The target is bacterioferritin, an iron-storage protein, from Pseudomonadota. The site lies near its C-terminus, on a mostly helical surface with adjoining loops.

Target sequence: MKGDKKIIDILNALLAGELTAVDQYLIHGEMYADMGLNQLAEKSLHESDHERQHARAIIQRILFLEGKPDLSQREGLKIGKTVPDMLKSDLAVEYKVDGELKKAIAACEKAQDYVTREMLVVQLDDTEMDHAYFLEKQLKLIEMVGLENYQQSQMGSTPV

Starting binder, 70 residues: SEEKRARRRREVRRMFREFNRLYQENRTPEGEELYERYLDLLDKFVDDPDSDELFSQLQETFEEFLRLIQ

Folding the sequences together gives this model.
Amino acid sequence: MKGDKKIIDILNALLAGELTAVDQYLIHGEMYADMGLNQLAEKSLHESDHERQHARAIIQRILFLEGKPDLSQREGLKIGKTVPDMLKSDLAVEYKVDGELKKAIAACEKAQDYVTREMLVVQLDDTEMDHAYFLEKQLKLIEMVGLENYQQSQMGSTPV
Amino acid sequence: SEEKRARRRREVRRMFREFNRLYQENRTPEGEELYERYLDLLDKFVDDPDSDELFSQLQETFEEFLRLIQ
């Protein structure tokens, strides 16, 4: 099915954001594991895989609309040095993706591309209620119990 | 109130510091279950720090752990 060029361009912009999230969660996940923070590592690596699933859905939609997936416009990663910095950097990516998804959903509505709109609403829900909420809660926990106590709780029972 | 919330935060932090220390020294399956329950309650408490019920459950869970390791 021949898709709207503006919708395909928006999907390629979102794809770049999702793959940035994939790579950032992957790197932070391995860094948490290296620090012995196995609970955070497992969660971050899981989120990397989840963002990859979002990216795949976007690619599949672009191809269905007879567009060409394009990753030529991509920002650099912001890798944190400490646990709070890594969480804050991940949260900043989620807020940026949240804003971009909202703009894309509005554009899909205007173009009457309801199938793309529905896909992006699901991804928006994941971004807000699954990803951003988790990160916000971790930062609140650090503030409440202190960084050292928080990190000890994230070590888990089995070192990686 | 802000004063009540501040006292609860200090108590929760104190309990968690001691729980971490004692749990590391007393690793048992029963102790692990209590520690995980405390973490689950703490996760809820951070979003509802005025809850008398959650605060009481945090205290009770820690006290149960102390009884376990006697």

Residues numbered above 70 belong to the target, and all others named here belong to the binder. The binder's first helix lies against the target from E143 to S153, while its second meets the stretch from Y133 to V145. All structures and changes in binding are computed predictions, unconfirmed by measurement. Each mutant is made from and compared with the reference, the best design so far.

## Mutant 1: N20->H

N20, on the first helix, rests against target Q152. With histidine here, computed binding goes down sharply, and the starting design remains the reference. The mutant has no reliably predicted placement on the target, so its contacts are unknown. The ring may be too bulky to replace a small amide.

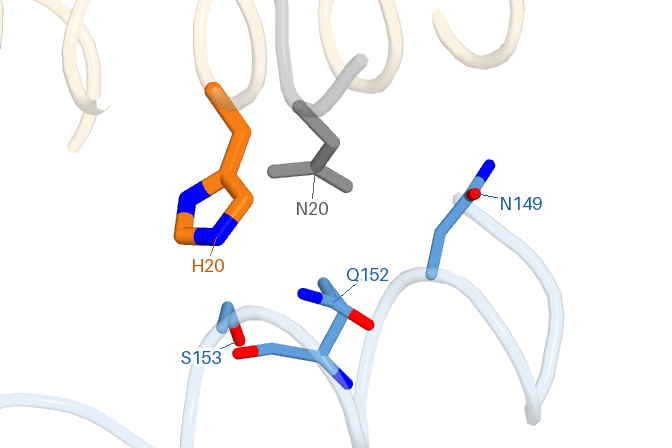
N20->H beside target N149, Q152 and S153, with the old side chain gray, the new one orange and target residues blue. Each close-up shows one of several predicted models, with close polar atoms joined by dashes; the text counts only contacts that most of the models share.

## Mutant 2: R17->S

R17, also on the first helix, only grazes target N149. Computed binding goes up with serine, and this mutant becomes the reference. S17 itself makes little contact, but nearby N20 gains a hydrogen bond to N149. Removing the long arginine may give the two amides room to pair.

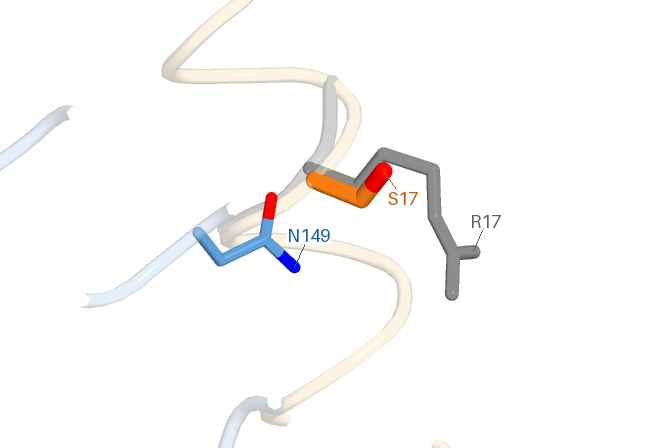
R17->S beside target N149.

## Mutant 3: D47->W

On the second helix, D47 hydrogen-bonds to target Y133 and forms salt bridges with K137 and K140. Tryptophan sends computed binding far down and is not kept. The indole lies against Y133, E136, K137 and K140, but the polar links are gone, as is a backbone hydrogen bond between binder D43 and K137. Added packing apparently cannot replace charge pairing with these lysines.

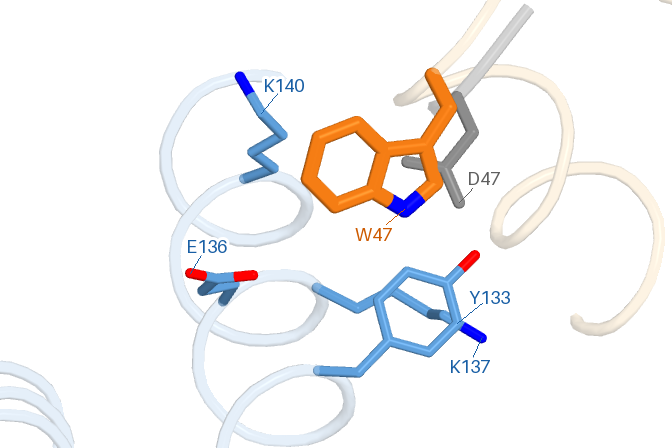
D47->W among target Y133, E136, K137 and K140.

## Mutant 4: D43->T

D43, a helical turn from D47, engages target K137 through packing, a salt bridge and a backbone hydrogen bond. Computed binding goes down with threonine, so aspartate stays. T43 retains only the packing, while binder V46 loses contact with K137 and D47 loses its bridge to K140. The carboxylate probably helps organize this whole charged patch.

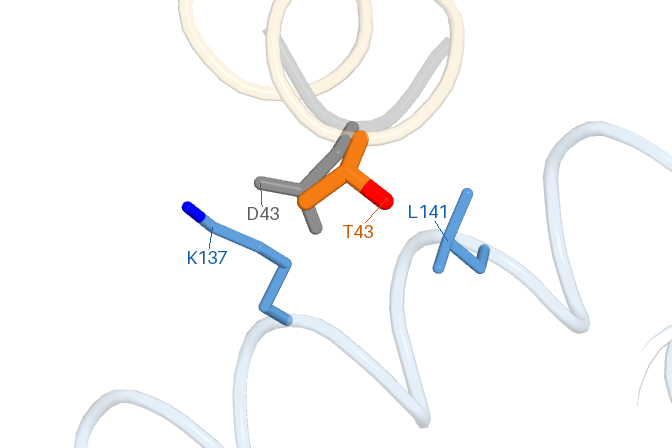
D43->T near target K137 and L141.

## Mutant 5: Q24->R

Q24, on the first helix, scarcely reaches target Q152. When it becomes arginine, computed binding goes up, and the mutation joins S17 in the reference. R24 lies against Q152 and hydrogen-bonds to it, probably because the longer side chain brings its donor groups within reach of the amide.

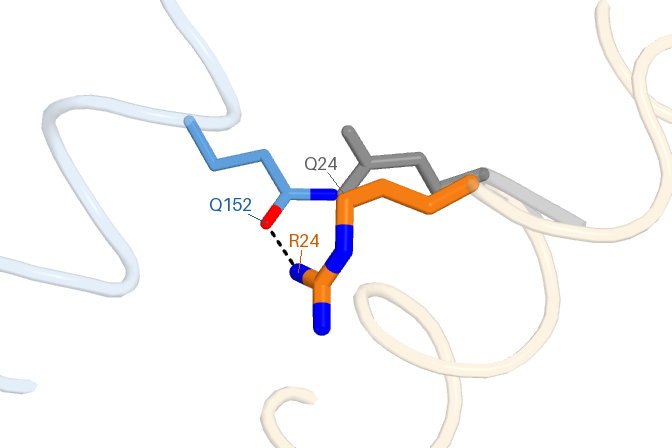
Q24->R beside target Q152.

## Mutant 6: N20->D

N20 now hydrogen-bonds to target N149 and meets Q152 through packing and a backbone hydrogen bond. Aspartate takes computed binding down steeply and is set aside. No dependable bound structure emerges. Since the two residues are nearly the same shape, the likely cause is the added charge or the loss of the amide's hydrogen-bond donor.

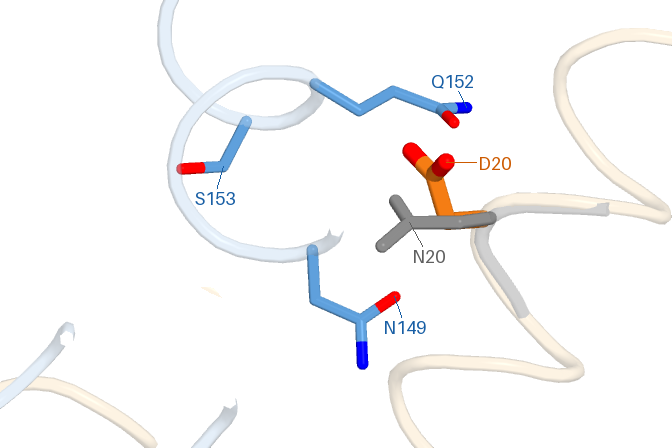
N20->D, overlaid on the reference pose, with target N149, Q152 and S153.

## Mutant 7: R13->T

From the first helix, R13 hydrogen-bonds to the target backbone at E143 and M144 and leans on V145. Computed binding holds about level with threonine, and the reference is unchanged. T13 keeps the M144 bond and the V145 contact, which suggests that a short polar side chain can do much of the same work.

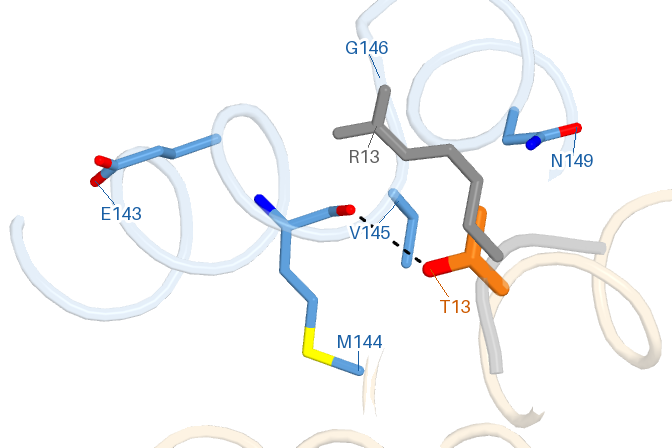
R13->T with target E143, M144, V145, G146 and N149.

## Mutant 8: P49->Q

P49 sits in the loop after the second helix and has no lasting contact with the target. Glutamine brings computed binding up and is carried forward with S17 and R24. Q49 only brushes target M144, so the contacts do not explain the gain. Releasing proline's backbone constraint may let the loop settle more favorably.

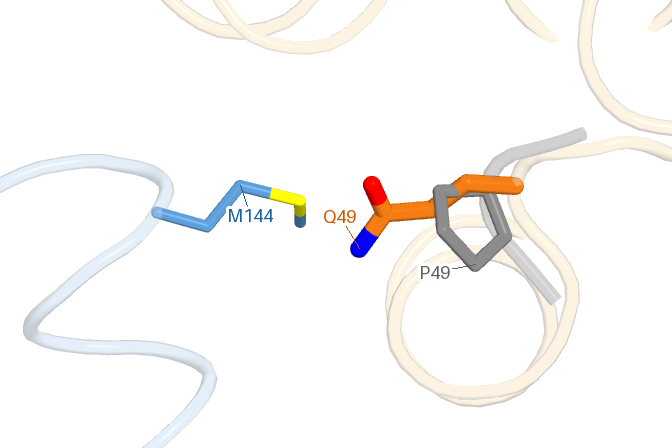
P49->Q near target M144.

## Mutant 9: V46->D

V46, on the second helix, nestles among target K137, K140, L141 and M144. With aspartate, computed binding goes down by a wide margin, and valine is retained. The mutant cannot be placed on the target with confidence. Despite the nearby lysine charges, this spot is probably lined by nonpolar atoms, where burying a carboxylate is costly.

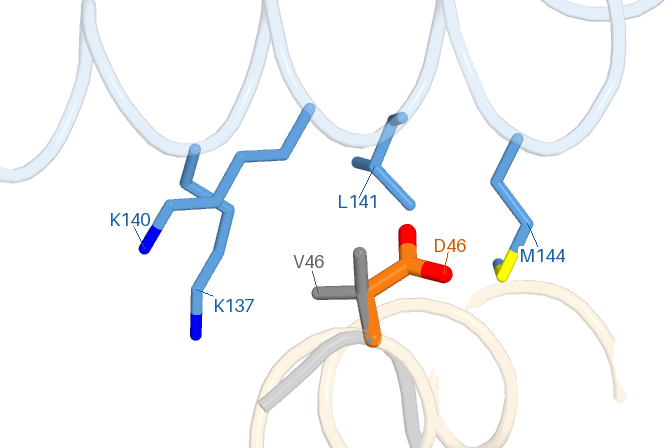
V46->D, overlaid on the reference pose, with target K137, K140, L141 and M144.

## Mutant 10: F16->Y

F16, on the first helix, covers target V145, N149 and S153. Computed binding goes far down with tyrosine, leaving the reference as it is. The ring still meets V145 and N149 but loses S153. The extra hydroxyl may crowd a close fit or be buried without a partner.

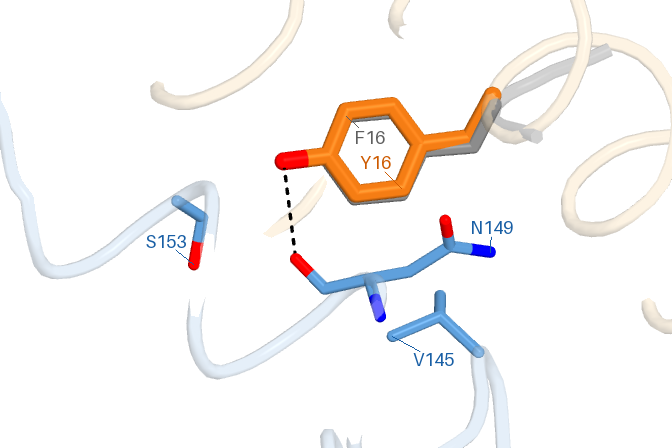
F16->Y against target V145, N149 and S153.

## Mutant 11: N20->L

In the reference, N20 hydrogen-bonds to target N149 and touches Q152. Leucine drives computed binding sharply down and is dropped. It contacts both residues, but its side chain cannot hydrogen-bond. Binder R24 also loses its packing against Q152, and L39 against S153, although Q49 settles onto M144. Similar size seems insufficient without the polar group.

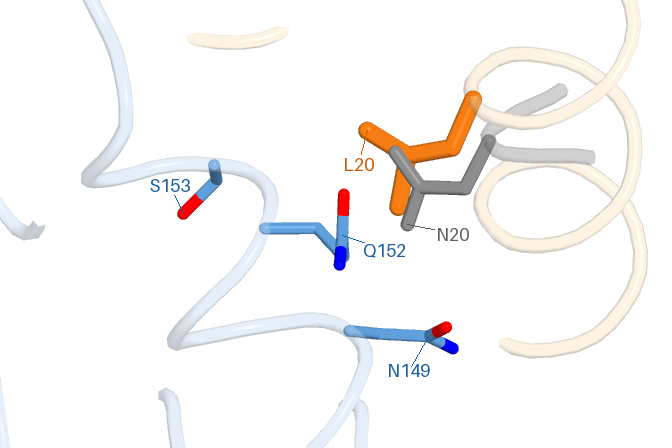
N20->L beside target N149, Q152 and S153.

## Mutant 12: R27->P

R27, in the loop after the first helix, skims target G156, S157 and V160. Proline leaves computed binding about the same and is not adopted. P27 lightly touches target P159, and binder R24 gains a hydrogen bond to the Q152 backbone. Such glancing contacts between loops probably contribute little.

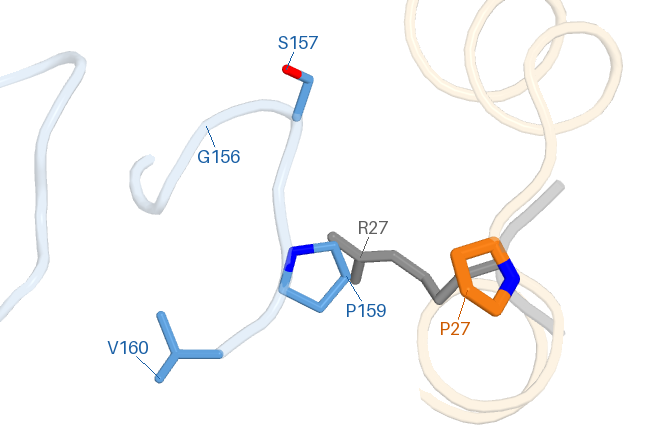
R27->P near target G156, S157, P159 and V160.

## Mutant 13: N20->F

Phenylalanine replaces the N20 amide that bonds to target N149 and rests on Q152. Computed binding goes down greatly, so asparagine stays. F20 touches Q152 but lacks the N149 bond, and binder R24 no longer lies against Q152. Q49 gains packing against M144, apparently too little to offset these losses.

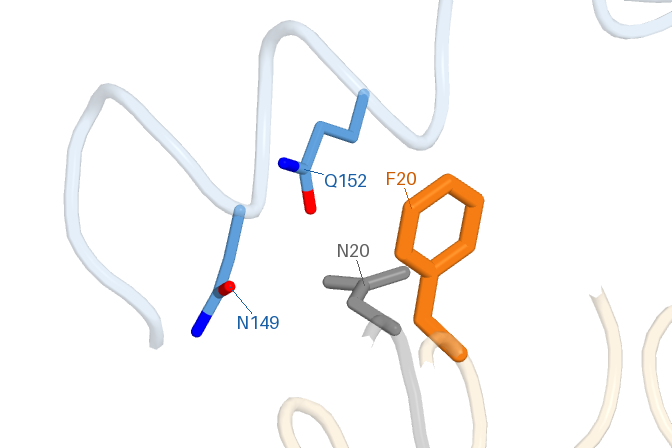
N20->F beside target N149 and Q152.

## Mutant 14: Y35->I

Y35, on the second helix, lies against target S153. With isoleucine, computed binding goes far down, and the reference stands. The bound arrangement is too uncertain to assign contacts. A shorter, branched side chain may be unable to supply tyrosine's reach or its polar tip.

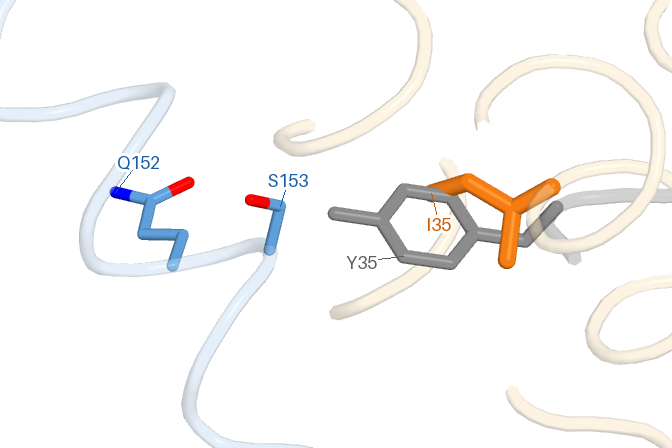
Y35->I near target Q152 and S153.

## Mutant 15: E32->Q

E32, on the second helix, makes marginal contact with target S157. Computed binding is essentially unchanged by glutamine, which is not carried forward. Q32 does form a hydrogen bond to S157, but at the edge of the interface this may merely replace a bond to water.

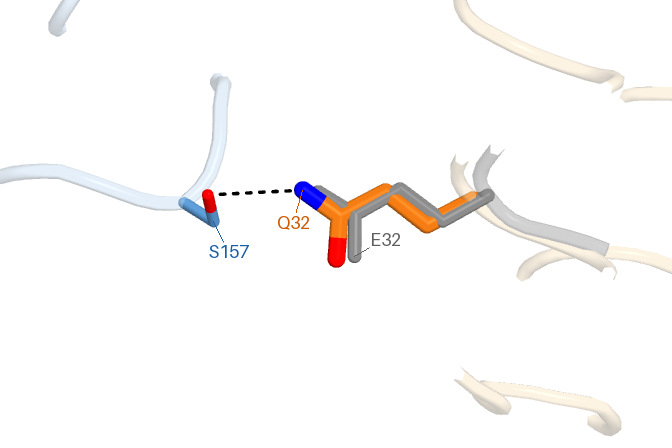
E32->Q beside target S157.

## Mutant 16: Y35->F

This mutation removes only the hydroxyl from Y35, which rests on target S153. Computed binding goes down steeply, and tyrosine is kept. F35 still touches S153, but binder L39 loses its contact there, N20 loses its bond to N149, and R13 loses one to the V145 backbone. The hydroxyl may help seat both helices, though no direct bond from it is seen to explain this.

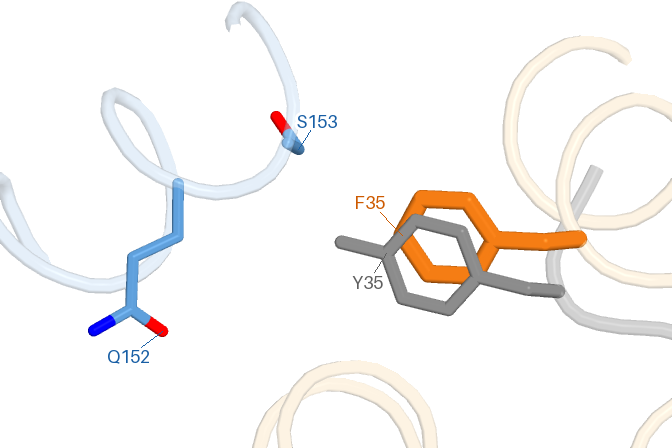
Y35->F near target Q152 and S153.

## The resulting design

The best design carries R17->S + Q24->R + P49->Q, and its computed binding is far above that of the start, with a confidently predicted interface.

Final binder: SEEKRARRRREVRRMFSEFNRLYRENRTPEGEELYERYLDLLDKFVDDQDSDELFSQLQETFEEFLRLIQ

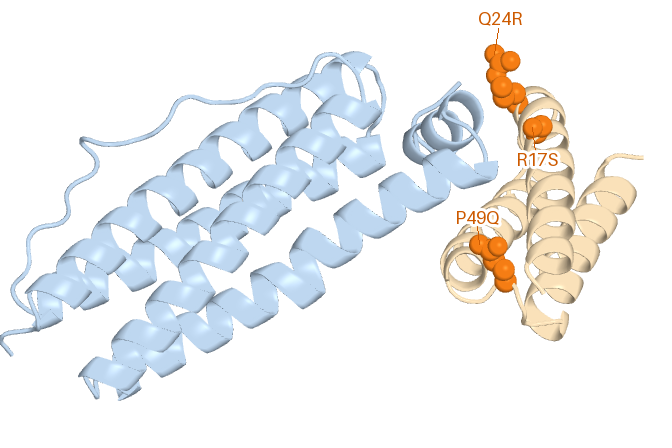
The final complex, with the target pale blue, the binder pale orange and the side chains changed by R17->S + Q24->R + P49->Q as orange spheres.

The predictions favor a nonpolar center, with binder F16, L42, F45 and V46 covering target L141, M144 and V145. On one side, acidic residues at 43 and 47 pair with target K137 and K140. On the other, target N149 and Q152 are best served by a small polar residue at 17, asparagine at 20 and a long arginine at 24. In the final model, both S17 and N20 hydrogen-bond to N149. Tyrosine is preferred at 35, beside target S153, and glutamine is preferred to proline at 49, while positions 13, 27 and 32 tolerate the substitutions tried.

The predictions argue against a carboxylate at 46, loss of either acid facing the lysines, and acidic, aromatic or nonpolar replacements at 20. They also distinguish phenylalanine from tyrosine, favoring the bare ring at 16 and the hydroxyl at 35.